# Editing an antibody against a bacterial response regulatory domain

The target is a bacterial response regulatory domain-containing protein, or possibly one domain of it: MSNIVLLEIEEDIRLAAQIVAKNRGIVLKVYADYADYKNHTAEDDKVCSSDESESRQHNFHYIKKPYTAHQLLELISTLG

The starting binder is an antibody Fv: VH: QVQLVQSGGEVKKPGASVKVSCKASGYTSTYIFLSWVRQAPGQGLEWMGWILNVLDFTKYAQKVQGRVSMTIDTHTSTANMELRSLRSDDTAVYYCAKPTLDPESPRGYITLDVWGQGTTVTVSS VL: DVVMTQSPLSLPVTLGQPASISCRSSQSLLDSDGNNYLSWFQQRPGQSPRRLIYKASNRASGVPDRFSGSGSGTDFTLKISRVEAEDVGVYYCMQYLQLPLTFGGGTKVEIK

Structure prediction before any mutation:
């Protein structure tokens, strides 16, 4: 099973993003950055990052801050 | 380490408003997530709500819904809680507190970690 | 709302002796992930609350190992194995399984 992963350096936004996803019945895995994520990778992971440079370097989907709950959920829907 | 420093105590009359400030320091985020909890004299703790100025993620406790406004100024790293139409039973120490995920909790449940020093608000005729 | 009930309301203790504080919830705090979403806080006289325990039994960083939490479902216990003078204060449980966050009424620990 593929996971939906968000890389987000700001802890508060990671917390809120997980709650927003949970309220929609979506499991969202969150990490601060690639360094944290690299030891938890799984085949077929769908990864987005709020850091443009990181997204480009690893070919992750990019979500630009500031973003709304709607924008996050829409991106997650597209990835899944 | 996150530290929360609150504004000084206030005395207000019924019907007035109060604004309590909480300055956060010790982290680099330009986006702040803070909760407010109050404690009436000789009573326990009551959660009032929380605010994050991203993701449309603000929640007020039902008991204060309609009278409370929570805002964040990211330039000063300061959260403000305004309580309007004050009543004598709003007399309390008001705390800001930093919500946190518990380690290894994929379910996103949020406890409270760091607390500010408290702000005493007295509402009296 | 989940109602949290603590006992006793007041707990006089002798220095160096154990103390035990009970917290009961009106609903199970045990989630399908096997965790109980309950925290314990300490409020020393004139101070703000400090988190001691999360997920019922895990000590927060910097909390002495004389503090331990146990319990599951609706019944939880905070224990202090050997009470020290600095442990005087009011102790609160809080459930965070669902909103609103709700606290127990507190247990005042004092030296007799």
């Amino acid at each position: 099973m593929s996971n939906i992963v968000l890389l987000e350096i700001e802890e508060d936004i990671r917390l809120a993003a997980q709650i927003v996803a949970k309220n929609r019945g979506i499991v969202l895995k969150v990490y601060a950055d690639y360094a944290d994520y690299k030891n938890h990778t799984a085949e077929d992971d769908k990864v987005c990052s709020s850091d443009e440079s990181e997204s480009r370097q690893h070919n992750f989907h990019y979500i630009k801050k500031p973003y709304t709950a709607h924008q996050l959920l829409e991106l997650i829907s597209t990835l899944g | 380490q996150v530290q929360l420093v609150q504004s000084g105590g206030e005395v207000k009359k019924p019907g007035a408003s109060v604004k309590v400030s909480c300055k956060a320091s010790g982290y680099t985020s330009t986006y702040i997530f803070l909760s407010w909890v109050r404690q009436a004299p000789g009573q326990g703790l009551e959660w009032m709500g929380w605010i994050l100025n991203v993701l449309d993620f603000t929640k007020y406790a039902q008991k204060v819904q309609g009278r409370v406004s929570m805002t964040i100024d990211t330039h000063t790293s300061t959260a403000n809680m305004e309580l309007r139409s004050l009543r004598s039973d709003d007399t309390a120490v008001y705390y800001c507190a930093k919500p946190t995920l518990d380690p290894e909790s994929p379910r996103g449940y949020i406890t409270l970690d760091v607390w500010g020093q408290g702000t005493t608000v007295t509402v009296s005729s | 709302d989940v109602v949290m009930t603590q006992s006793p309301l007041s707990l006089p203790v002798t220095l160096g002796q154990p103390a035990s504080i009970s917290c009961r919830s009106s609903q199970s705090l045990l989630d399908s992930d096997g965790n109980n979403y309950l925290s314990w806080f300490q409020q020393r006289p004139g101070q703000s609350p400090r988190r001691l325990i999360y997920k019922a039994s895990n000590r927060a960083s910097g909390v002495p190992d004389r503090f331990s939490g146990s319990g599951s479902g609706t019944d939880f216990t905070l224990k202090i194995s050997r009470v020290e003078a600095e442990d005087v204060g009011v102790y609160y449980c809080m459930q965070y399984l669902q909103l609103p966050l709700t606290f127990g009424g507190g247990t005042k620990v004092e030296i007799k």

The site is mostly helical, running from the target's acidic E10 and D12 across hydrophobic I13, L15, A16 and I19 to K22, with Y67 through L72 alongside. All three VH CDRs reach it. Binder residues are marked VH or VL and numbered sequentially along each chain, not by an antibody scheme. Every structure and outcome here is a prediction, with no measurement behind it.

## 1. VH R107→D

VH R107, in CDR-H3, grazes target K22. What happens if its charge is reversed?

Predicted affinity is about level, and the starting design remains the incumbent. The aspartate only brushes target Q18, K22, V27 and L28, perhaps too loosely for its charge to count.

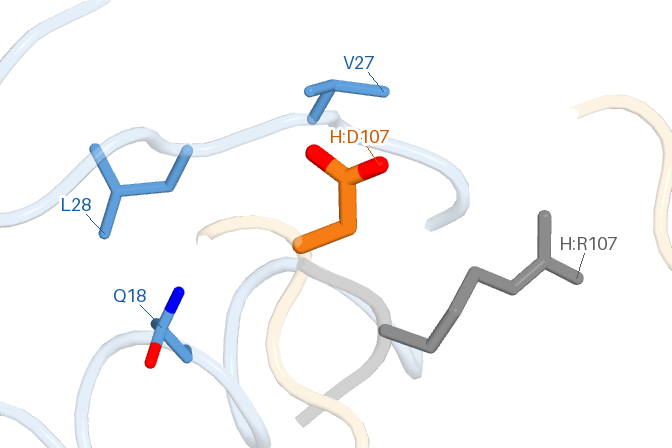
VH R107→D near target Q18, V27 and L28, with the old side chain gray, the new one orange and target residues blue. Only one of the repeated predictions is pictured each time, with dashes for its possible hydrogen bonds; the discussion ignores those that don't recur across predictions.

## 2. VH F57→W

In CDR-H2, VH F57 rests against target A16 and I19. How does a larger aromatic fare?

The mutant underperforms in silico and is dropped. It has no reliably modelled pose, so its contacts are unknown, but the indole may be too bulky here.

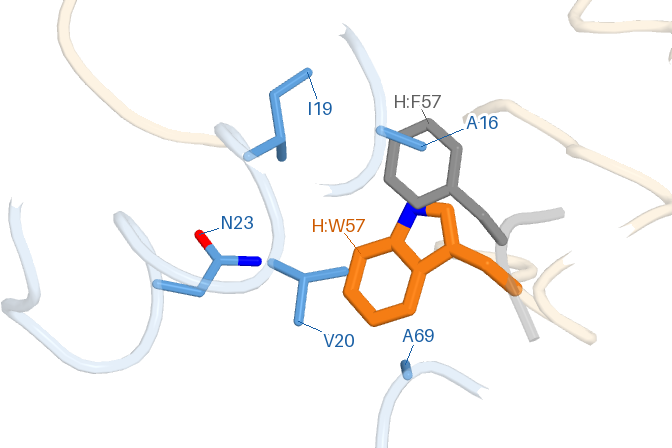
VH F57→W with target A16, I19, V20, N23 and A69.

## 3. VH V54→A

VH V54 leans on target I13. What does trimming it to a methyl group do?

The modelled interface is about as good, and the incumbent stays. Alanine still reaches target I13, which may explain the tolerance. Elsewhere, VH L55 gains a backbone hydrogen bond with target A69 but leaves target L72, and VH Y109 loses its hydrogen bond to target K22.

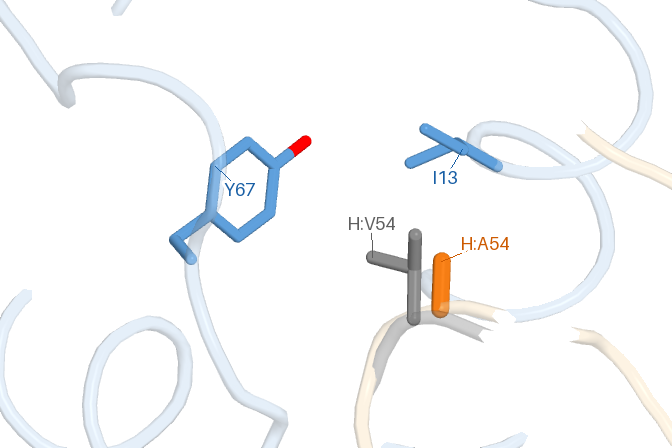
VH V54→A beside target I13 and Y67.

## 4. VH Y109→L

VH Y109 hydrogen-bonds to target K22. What follows when a purely hydrocarbon side chain replaces it?

Predicted affinity hardly moves, and the edit is not kept. Leucine makes no lasting contact with the target, suggesting that the bond contributes little, as is common when water competes for the same partners.

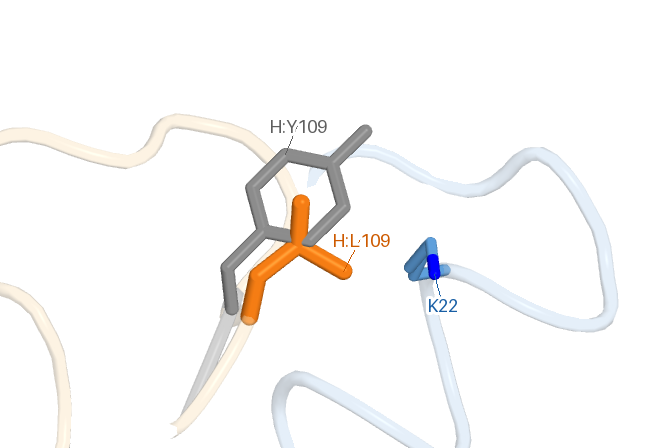
VH Y109→L with target K22.

## 5. VH L55→V

VH L55 nestles among target A16, A17, Y67 and L72. How does the shorter, beta-branched valine compare?

This mutant is expected to be a weaker binder, so leucine stays. No dependable pose emerges, but valine plausibly lacks the reach to fill this hydrophobic patch.

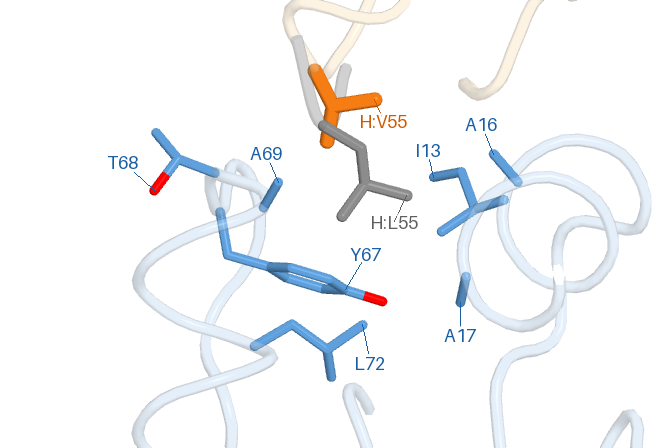
VH L55→V laid onto the earlier design's pose, among target I13, A16, A17, Y67, T68, A69 and L72.

## 6. VH L101→V

VH L101 lies against target L15. What does the same shortening do in CDR-H3?

The mutant ties with the incumbent in silico and is set aside. Valine keeps the contact with target L15, which seems not to need leucine's length. VH V54 picks up target Y67, while VH Y109 loses its bond to target K22.

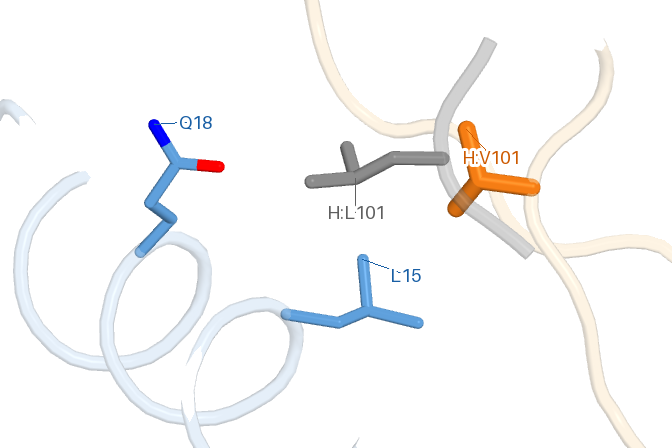
VH L101→V beside target L15 and Q18.

## 7. VH L52→Y

VH L52 sits against target D12. Tyrosine brings a ring and a hydroxyl: which way does the prediction go?

Predicted affinity is lower, and the incumbent stands. The pose is too uncertain to read, though crowding by the ring is a reasonable guess.

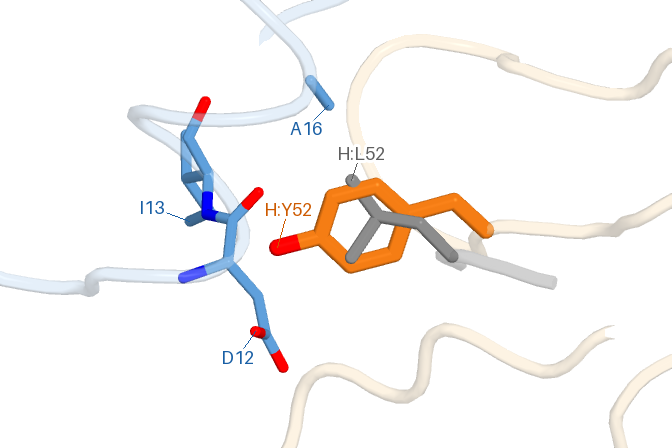
VH L52→Y with target D12, I13 and A16.

## 8. VH L52→D

What if that leucine, next to target D12, becomes a small, charged aspartate?

The modelled interface deteriorates, and leucine is retained. Again there is no trustworthy pose. Two neighboring acids may repel, and together with the tyrosine result this suggests a preference for a mid-sized nonpolar side chain.

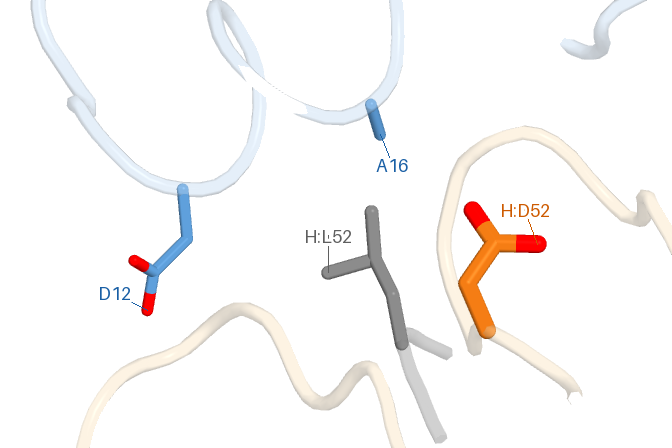
VH L52→D with target D12 and A16.

## 9. VH D56→N

VH D56 only skims target T68 and A69. Does swapping its carboxylate for an amide matter?

Predicted affinity decreases, so the edit is discarded. The mutant cannot be placed with confidence, and such faint contacts do not explain the loss. The aspartate might help hold CDR-H2 in shape.

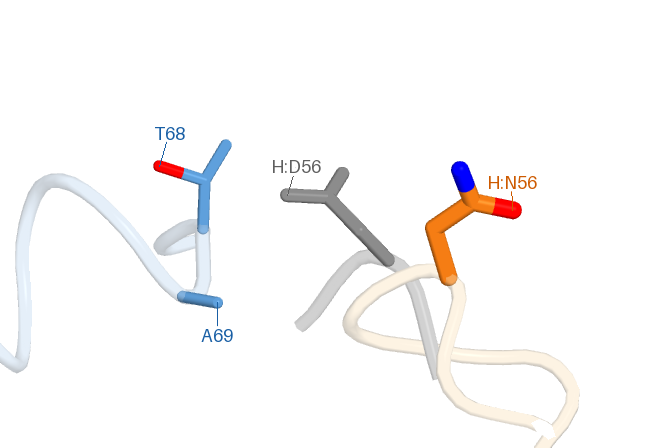
VH D56→N near target T68 and A69.

## 10. VH R107→N

VH R107 still makes only glancing contact with target K22. How does a short, neutral amide do here?

The mutant outperforms the starting design in silico and becomes the incumbent. Asparagine settles against target V27, VH F33 reaches target I19, and VH L101 meets target E11. VH L55 trades packing with target A16, A17 and L72 for a backbone hydrogen bond with target A69.

That bond also appears in mutants 1 and 3 without benefit, so it is unlikely to be the whole reason. Since the similarly sized aspartate brings no gain, neutrality may be what lets this side chain lie against a hydrophobic valine.

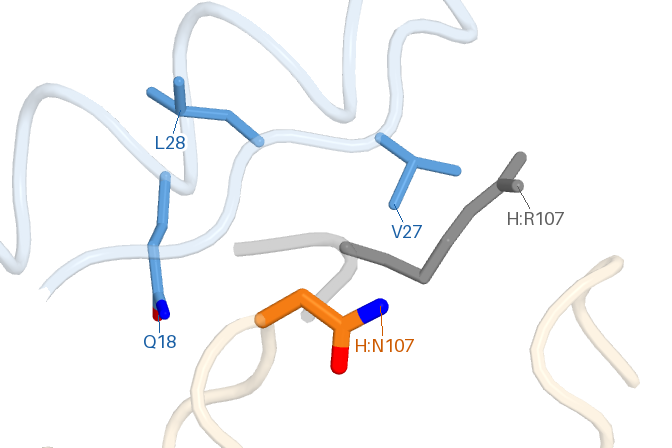
VH R107→N, with the old binder laid onto the new pose, near target Q18, V27 and L28.

## 11. VH F33→N

In CDR-H1, VH F33 touches target D12, L15 and I19, and makes a backbone hydrogen bond to that aspartate. What comes of exchanging its ring for a small polar group?

Predicted affinity increases, and the edit joins VH R107→N in the incumbent. Asparagine hydrogen-bonds to the backbone of target D12. VH L52 shifts from target D12 to A16 and I19, and VH L55 regains target A16, although the bonds from VH Y27 to target D12 and VH S29 to target E10 disappear. Removing the ring may let the CDR-H2 leucines sit on surface that better suits them.

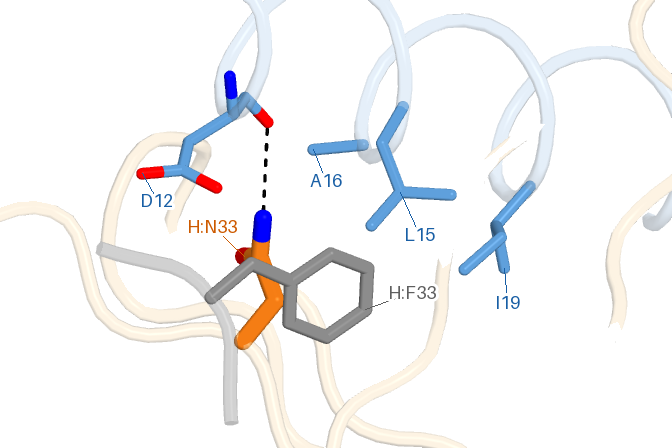
VH F33→N with target D12, L15, A16 and I19.

## 12. VH T100→V

VH T100 lightly touches target E11 and L15. What is the effect of a methyl in place of its hydroxyl?

Predicted affinity is essentially unchanged, and threonine stays. Valine merely grazes target L15, so the position looks peripheral. VH K98 recovers a salt bridge with target D12 that the starting design has, while VH G108 loses a backbone hydrogen bond to target K22.

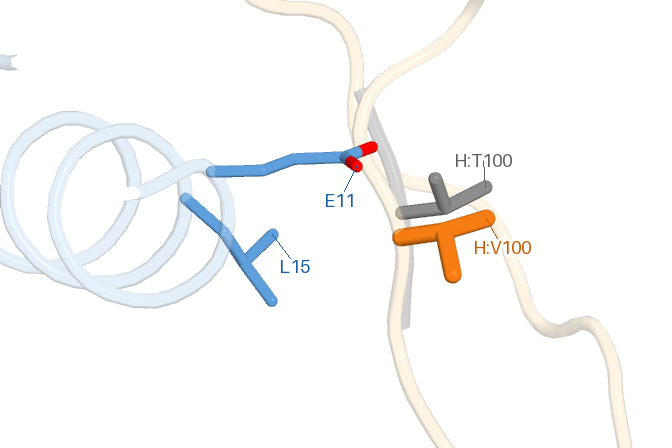
VH T100→V near target E11 and L15.

## 13. VH F57→L

In the incumbent, VH F57 covers target V20, N23 and A69. How does leucine, hydrophobic but ringless, compare?

The mutant is expected to be a far weaker binder and is rejected. Leucine contacts target I19 instead. VH L55 loses its backbone bond with target A69, VH L101 leaves target Q18, and VH I110 leaves target K22. A salt bridge from VH K98 to target D12 and a backbone hydrogen bond from VH L101 to target E11 do not compensate. Given the tryptophan result, phenylalanine's particular size and shape probably matter.

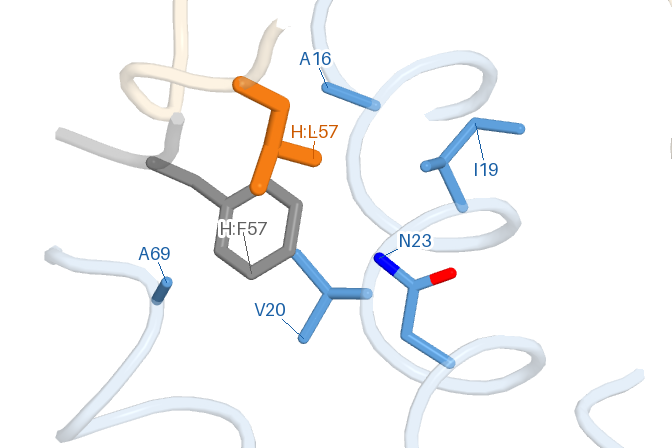
VH F57→L with target A16, I19, V20, N23 and A69.

## 14. VH K59→R

VH K59 rests on target N23. Does a broader positive group change anything?

The two designs perform alike in silico, and lysine is kept. Arginine makes the same contact, so either long, basic side chain appears to serve.

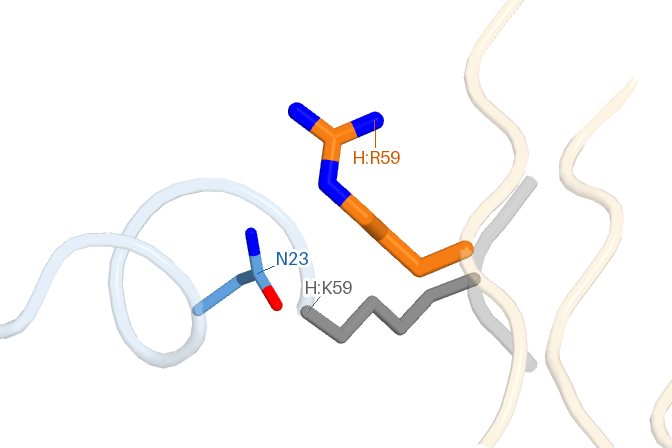
VH K59→R beside target N23.

## 15. VH I32→R

VH I32, in CDR-H1, has no consistent contact with the target. What happens when arginine takes its place?

Predicted affinity is higher, and this mutant takes over as incumbent. Arginine forms salt bridges with target E10 and D12, and VH D56 packs against target T68. VH Y31 loses contact with target I13, and VH G108 loses its backbone bond to target K22. The likely source of the gain is a long, positive side chain reaching two acids from a previously idle position.

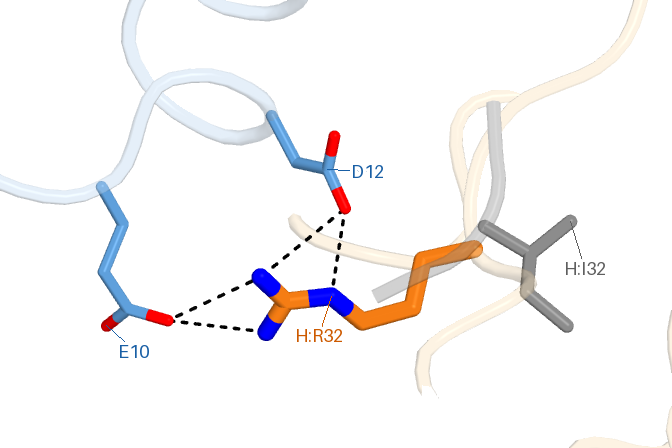
VH I32→R with target E10 and D12.

## What the target asks of a binder

The best design carries VH R107→N + VH F33→N + VH I32→R, with a confidently modelled interface and far higher predicted affinity than the start: VH: QVQLVQSGGEVKKPGASVKVSCKASGYTSTYRNLSWVRQAPGQGLEWMGWILNVLDFTKYAQKVQGRVSMTIDTHTSTANMELRSLRSDDTAVYYCAKPTLDPESPNGYITLDVWGQGTTVTVSS VL: DVVMTQSPLSLPVTLGQPASISCRSSQSLLDSDGNNYLSWFQQRPGQSPRRLIYKASNRASGVPDRFSGSGSGTDFTLKISRVEAEDVGVYYCMQYLQLPLTFGGGTKVEIK

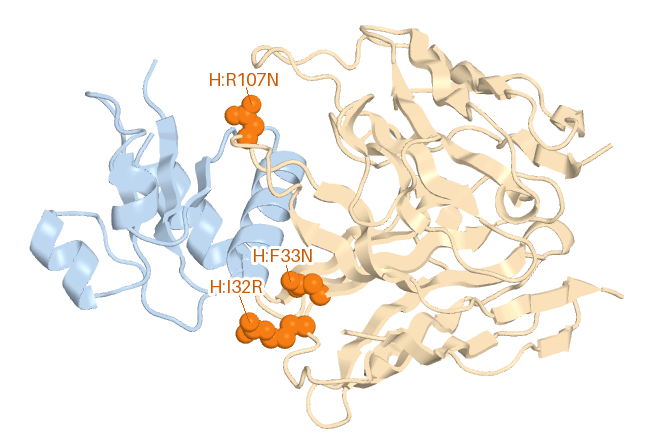
The whole final complex, with the target pale blue, the binder pale orange and side chains that differ from the start as orange spheres.

The predictions favor a hydrophobic center with polar edges. In the center, VH L52 covers target A16 and I19, VH L55 spans target A16, A17 and Y67 to A69, and VH F57 lies over target V20, N23 and A69. VH W50, VH P99, VH L101, VH I110 and VL L99 extend the packing along the helix from target R14 to K22.

At the edges, they favor arginine at VH 32 for the target's acidic pair, a small hydrogen-bonding amide at VH 33, and a neutral amide at VH 107. VH 54, 59, 100, 101 and 109 each tolerate the one substitution tried.

The changes they disfavor all lie in CDR-H2: a bulky aromatic or an acid at VH 52, a shorter side chain at VH 55, an amide for the acid at VH 56, and tryptophan or especially leucine in place of VH F57.